Interviewer: What is the target, and where does the binder sit?

Designer: It is a gliding motility-associated C-terminal domain-containing protein from Bacteroidota, possibly just one domain of it. The site is mostly loops, including the N-terminus of the chain shown, with a little helix and strand. The binder is a nanobody. Every structure and binding outcome here is a prediction, with no measurement behind it.

Interviewer: The target sequence is: MVPNTFTPNGDGYNDRWEIELLDIFTEAVIEVYNTSGQRVYRSIGYNKAWDGTQNGKPLPTGTYYYVINLKVNADPLTGYVTIWR

The starting nanobody, numbered sequentially rather than by an antibody scheme, is: EVQLQASGGGFVQPGGSLRLSCAASGYTFSSDPMGWFRQAPGKEREFVSAIGTSGSGNTYYADSVKGRFTISRDNSKNTVYLQMNSLRAEDTATYYCAPIGLFLLRSKAEREKYWGQGTQVTVSS

This is the structural model for those sequences.
């Protein structure tokens, strides 16, 4: 299940956006956008779960839009994820 | 309702081969990446292999099985296969197939109804 929230506040719990099974798809493209449509995260593969930062800076509490393309000729997975600080 | 039936397990000597089959029903098989998982007694279920949809051909393997196992699919039969060669004692497990695309959208609890009975592979001298 793609989680709809995580709490990257450094307490050791839910500090990363953990998506079970996604690491299988080493060619997957994972992207996250803010409400203005700006991309705040992109990776190829998901070996290390995202910590809710952009260029080392914590993103503010809020809801973000994700697009996960597995690159296996299937429709992208889309949805929302809330960073809660 | 989605149903997955794994078969083709058995007893084999080390170095031997087996071919597993997984028949799927109750959904659009060709649009879902499919995978094989295995579980030895007292251990958690672990990933073995995955294959993309009918149009992609991409395959994925756990490091422990690369070069020995080959996943394939036949969408006209709604079936995924796992050809297992050069089998080792550590490959002994119950093998399960799973709809990985569907699983990405489901909680661990919701996935439980899809595992089925699996098929036993036993590699021993």

What happens with S to W at position 31 in CDR1, together with L to I at position 105 in CDR3?

Designer: Predicted affinity decreases sharply against the starting design, our reference. Both positions only graze the target before and after, 31 at A74 and 105 around M1 and L77. Elsewhere, binder F103 gains a backbone hydrogen bond with target M1, but binder S56 leaves target V72 and binder Y60 loses its hydrogen bond to target E27. Neither change can be blamed alone.

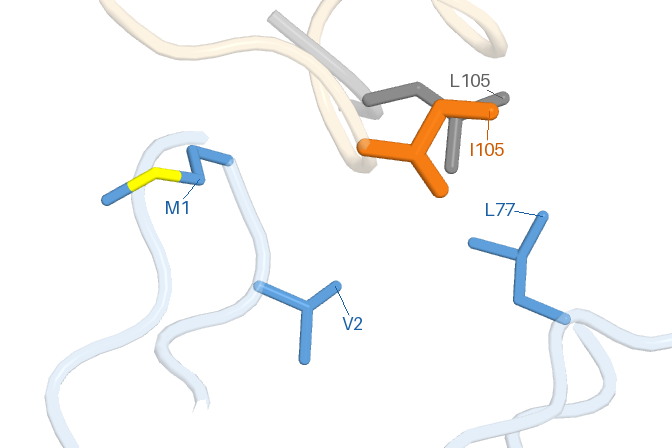
L to I at position 105, with the old side chain gray, the new one orange, and target M1, V2 and L77 blue. Each close-up shows one of several predicted models, with close polar atoms joined by dashes; the text follows the consensus of the predictions, so the two can differ.

Interviewer: And T to E at position 53, in CDR2?

Designer: That comes out far behind in the prediction. The threonine hydrogen-bonds to the backbone of target V72 and N73, while the variant cannot be placed reliably. A negative charge may be poorly suited to lying against backbone carbonyls.

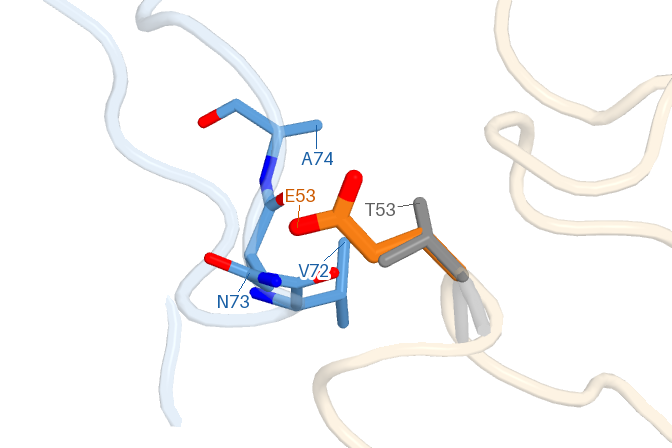
T to E at position 53, overlaid on the reference pose beside target V72, N73 and A74.

Interviewer: What about L to Y at position 105?

Designer: Predicted binding is reduced. Tyrosine rests against target L77, which leucine only brushes, but binder S56 and Y60 again lose their respective contacts with target V72 and E27. The local gain may come at the price of a shifted fit elsewhere.

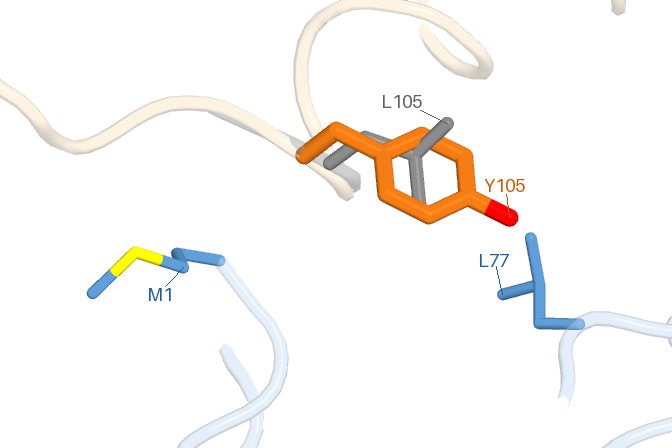
L to Y at position 105, with target M1 and L77.

Interviewer: Next door, L to V at position 104?

Designer: This variant is much less likely to bind, by the model. L104 pairs its backbone with target M1 and V2 and nestles among target L21, L22, L70 and L77. With valine, no dependable binding arrangement emerges. Its shorter side chain probably cannot fill that leucine cluster.

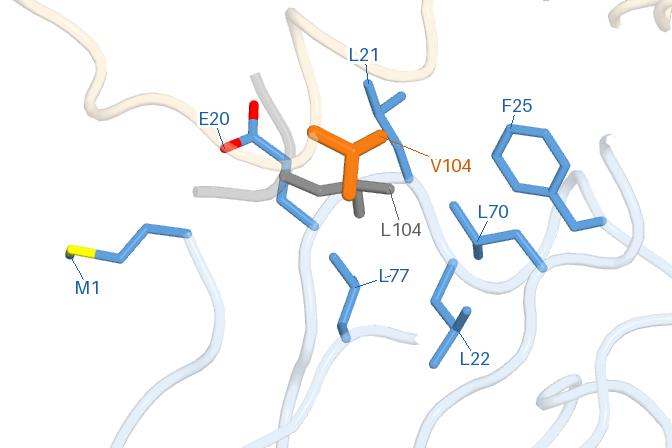
L to V at position 104, with target residues including L21, L22, L70 and L77.

Interviewer: How does S to M at position 107 in CDR3 fare?

Designer: It is expected to reduce affinity greatly. Serine makes only glancing contact with target M1, and the methionine variant's placement is uncertain. So light a contact does not explain the loss.

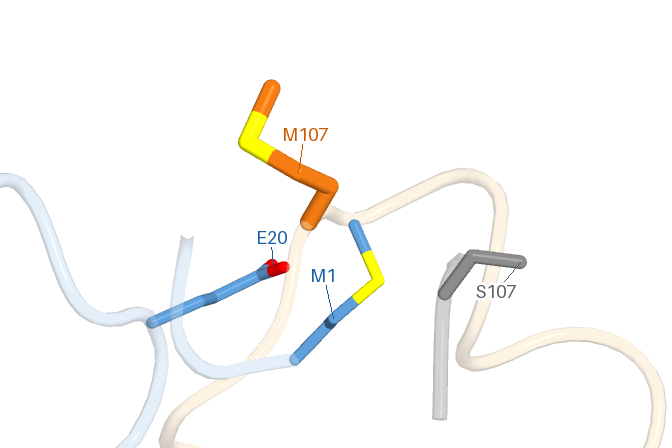
S to M at position 107, overlaid on the reference pose near target M1 and E20.

Interviewer: Back in CDR2, N to K at position 58?

Designer: Predicted affinity decreases steeply. Asparagine hydrogen-bonds to target E27 and the backbone of K71. Lysine might seem a natural partner for the glutamate, yet the model finds no convincing complex. Perhaps the long, charged chain does not fit there.

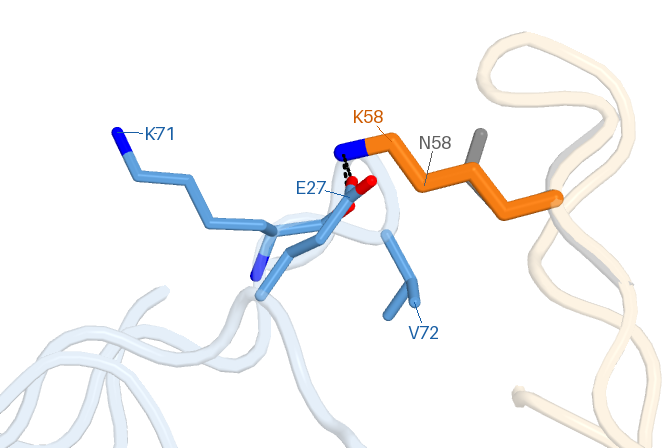
N to K at position 58, with target E27, K71 and V72.

Interviewer: And G to K at position 55, in the same loop?

Designer: It comes out behind in the prediction. Either residue just skims target N73, so the contacts give no reason. Glycine may allow a loop shape that lysine adopts less easily.

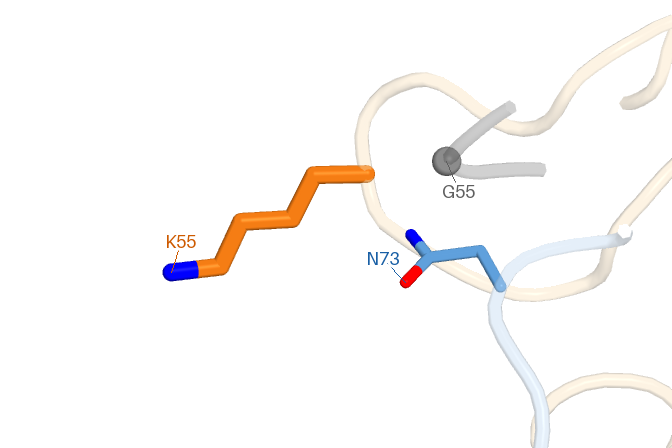
G to K at position 55, beside target N73.

Interviewer: What does F to Y at position 103 in CDR3 do?

Designer: Predicted binding is greatly reduced. Phenylalanine lies against target L21, whereas the tyrosine variant has no well-defined position on the target. The only addition is a hydroxyl, which may be costly to bury without a hydrogen-bond partner.

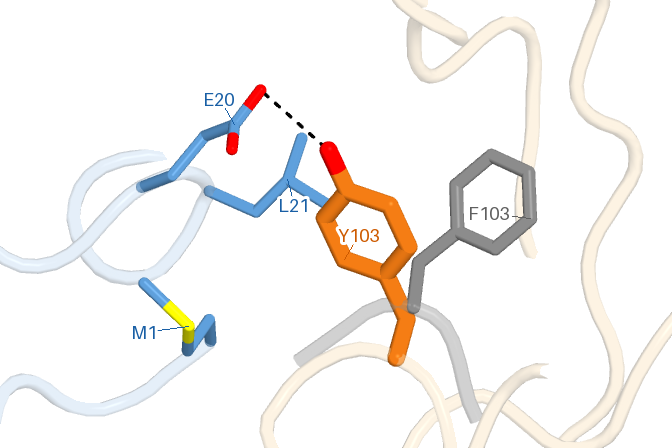
F to Y at position 103, with target M1, E20 and L21.

Interviewer: How about S to M at position 56, in CDR2?

Designer: By the model, it is far less likely to bind. Serine sits against target V72, and with methionine the docking becomes unreliable. A valine neighbour could suit a greasy side chain, but there may be room only for a small one.

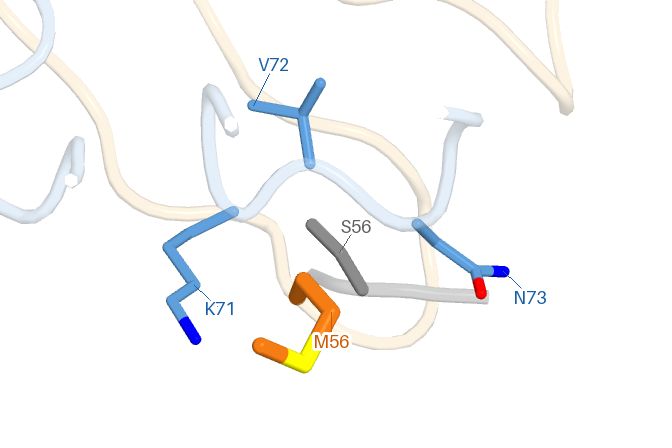
S to M at position 56, with target K71, V72 and N73.

Interviewer: And F to S at position 29, in CDR1?

Designer: Predicted affinity decreases a great deal. F29 has no lasting contact with the target, yet the variant cannot be positioned with confidence. Phenylalanine here often tucks into a nanobody's own core, so the cost may be lost support for the loop.

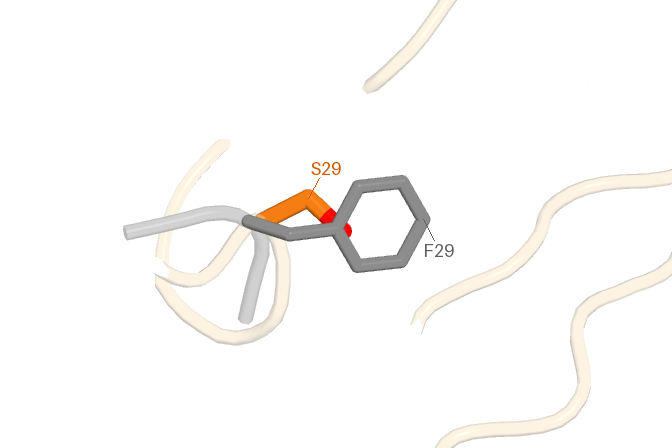
F to S at position 29, with no target residue near enough to draw.

Interviewer: What about R to I at position 106, in CDR3?

Designer: This comes out ahead in the prediction and replaces the starting design as the reference. Both residues make a backbone-to-backbone hydrogen bond with target M1, so the contacts do not account for the gain. An uncharged, hydrophobic side chain may sit more comfortably by the target's N-terminus.

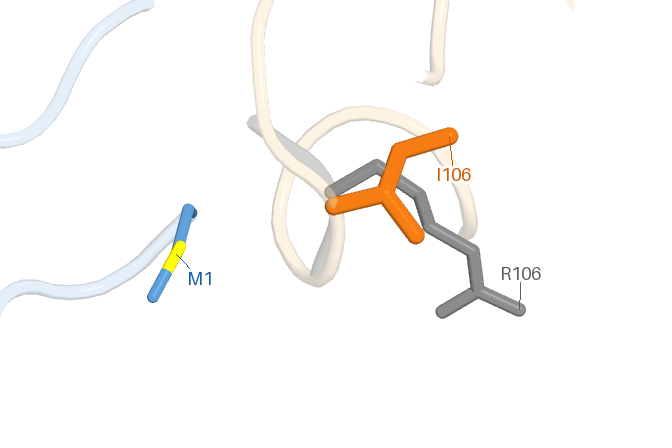
R to I at position 106, beside target M1.

Interviewer: With I106 carried forward, what does P to L at position 33 in CDR1 do?

Designer: It is expected to reduce affinity severely. Proline fits against target F25 and V72, while leucine leaves the binding geometry unresolved. Hydrophobicity alone seems insufficient, and the compact ring or its hold on the backbone may be what counts.

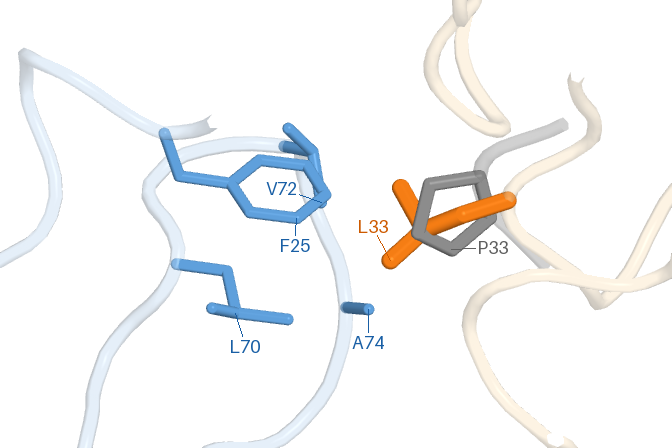
P to L at position 33, with target F25, L70, V72 and A74.

Interviewer: And A to L at position 50, in CDR2?

Designer: Predicted binding is reduced. Alanine hardly reaches target I24, whereas leucine presses on both I24 and F25, and binder F37, Y60 and L104 pick up contacts. However, binder P33 loses target F25, and binder Y60 loses target I24 and F25. The leucine appears to displace residues already covering that patch.

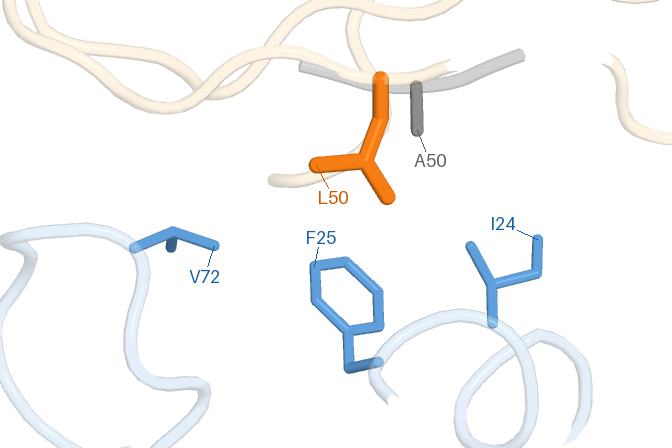
A to L at position 50, with target I24, F25 and V72.

Interviewer: What about N to P at position 58 together with I to L at position 106?

Designer: Predicted affinity increases, and this variant becomes the reference, with both changes kept. Position 58 trades a hydrogen bond to the backbone of target K71 for nonpolar contact with V72, while L106 retains the backbone bond with target M1. A compact proline may fit where lysine does not, but the credit cannot be divided between the changes.

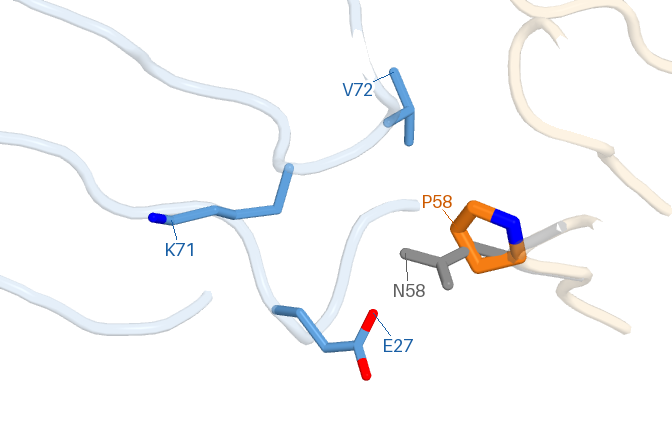
N to P at position 58, with target E27, K71 and V72.

Interviewer: From there, T to L at position 53?

Designer: Predicted binding is essentially unchanged, so the reference keeps threonine. Leucine gives up the hydrogen bond to the backbone of target V72 and leans on V72 and A74 instead, while binder P33 loses its V72 contact. The exchanges seem to cancel, suggesting that this spot accepts a nonpolar side chain more readily than the earlier glutamate.

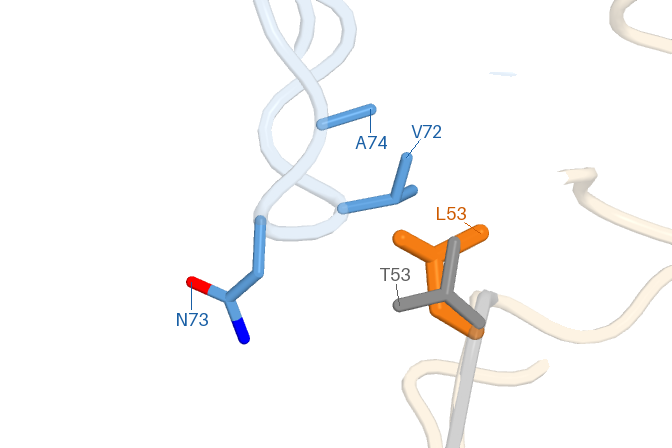
T to L at position 53, with target V72, N73 and A74.

Interviewer: And P to L at position 33, now paired with G to L at position 52 in CDR2?

Designer: The pair comes out far behind in the prediction. In the reference, P33 meets target F25 and V72, and G52 lightly touches V72. The variant has no trustworthy placement. L33 already fares badly alone, so this says little about position 52.

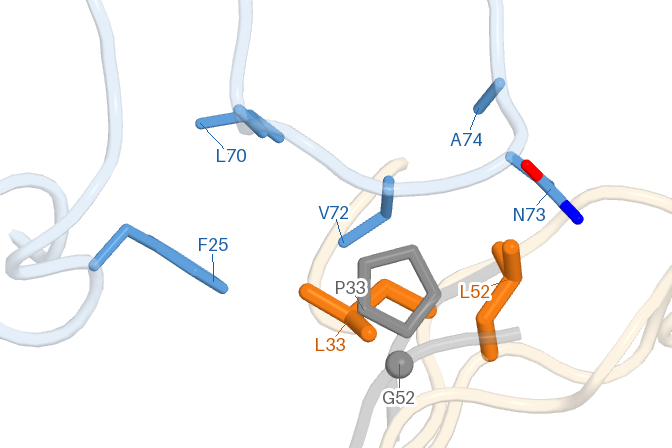
P to L at position 33 and G to L at position 52, with target F25, L70, V72, N73 and A74.

Interviewer: In CDR3, what about S to L at position 107 with R to S at position 111?

Designer: The model makes this variant much less likely to bind, and cannot settle on how it would sit. Binder S107 only brushes target M1, but R111 forms a salt bridge with target E20 and lies along L21. Losing that charge pair plausibly hurts, though methionine alone at 107 is also damaging, so either change could be responsible.

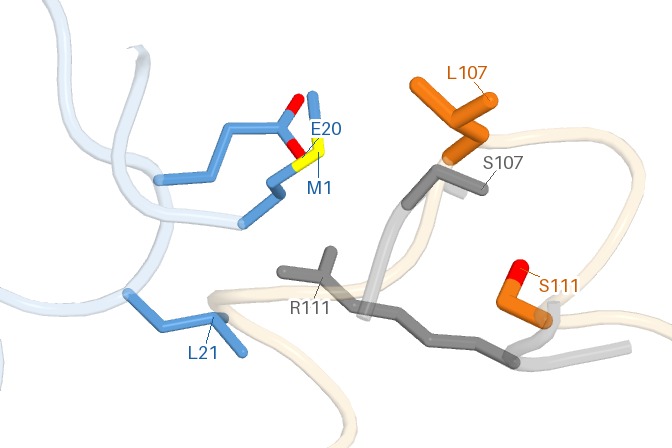
S to L at position 107 and R to S at position 111, overlaid on the reference pose with target M1, E20 and L21.

Interviewer: Which design is best overall?

Designer: The one with N to P at position 58 and R to L at position 106. It comes out far ahead of the start in the prediction, although confidence in its modelled interface is only moderate. Its sequence is: EVQLQASGGGFVQPGGSLRLSCAASGYTFSSDPMGWFRQAPGKEREFVSAIGTSGSGPTYYADSVKGRFTISRDNSKNTVYLQMNSLRAEDTATYYCAPIGLFLLLSKAEREKYWGQGTQVTVSS

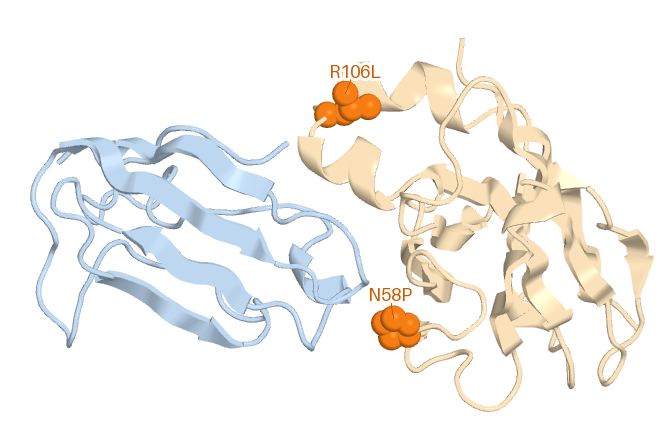
The final complex, with the target pale blue, the binder pale orange, and the changed side chains P58 and L106 as orange spheres.

Interviewer: So what does this target want from a binder?

Designer: The predictions favor closely fitted hydrophobic contacts, supported by polar ones. In CDR3, that means leucine at 104 for the target's leucine cluster, phenylalanine at 103 against target L21, and backbone hydrogen bonds from 104 and 106 to the target's N-terminus. Isoleucine or leucine at 106 features in the better designs. Binder P33, F47, Y60 and I100 cover the patch formed by target I24 and F25, with binder F37 on target L21.

Around target V72, they favor compact residues: proline at 33, serine at 56, and proline at 58, at least alongside L106. Position 53 takes threonine or leucine. For the acidic residues, the best design offers salt bridges from K108 and R111 to target E20, and a hydrogen bond from Y60 to target E27.

The predictions argue against glutamate at 53, lysine at 55 or 58, and extra bulk at 33, 50, 56, 105 or 107. They also disfavor shortening L104, adding a hydroxyl to F103, or stripping the ring from F29, even though it has no steady contact with the target.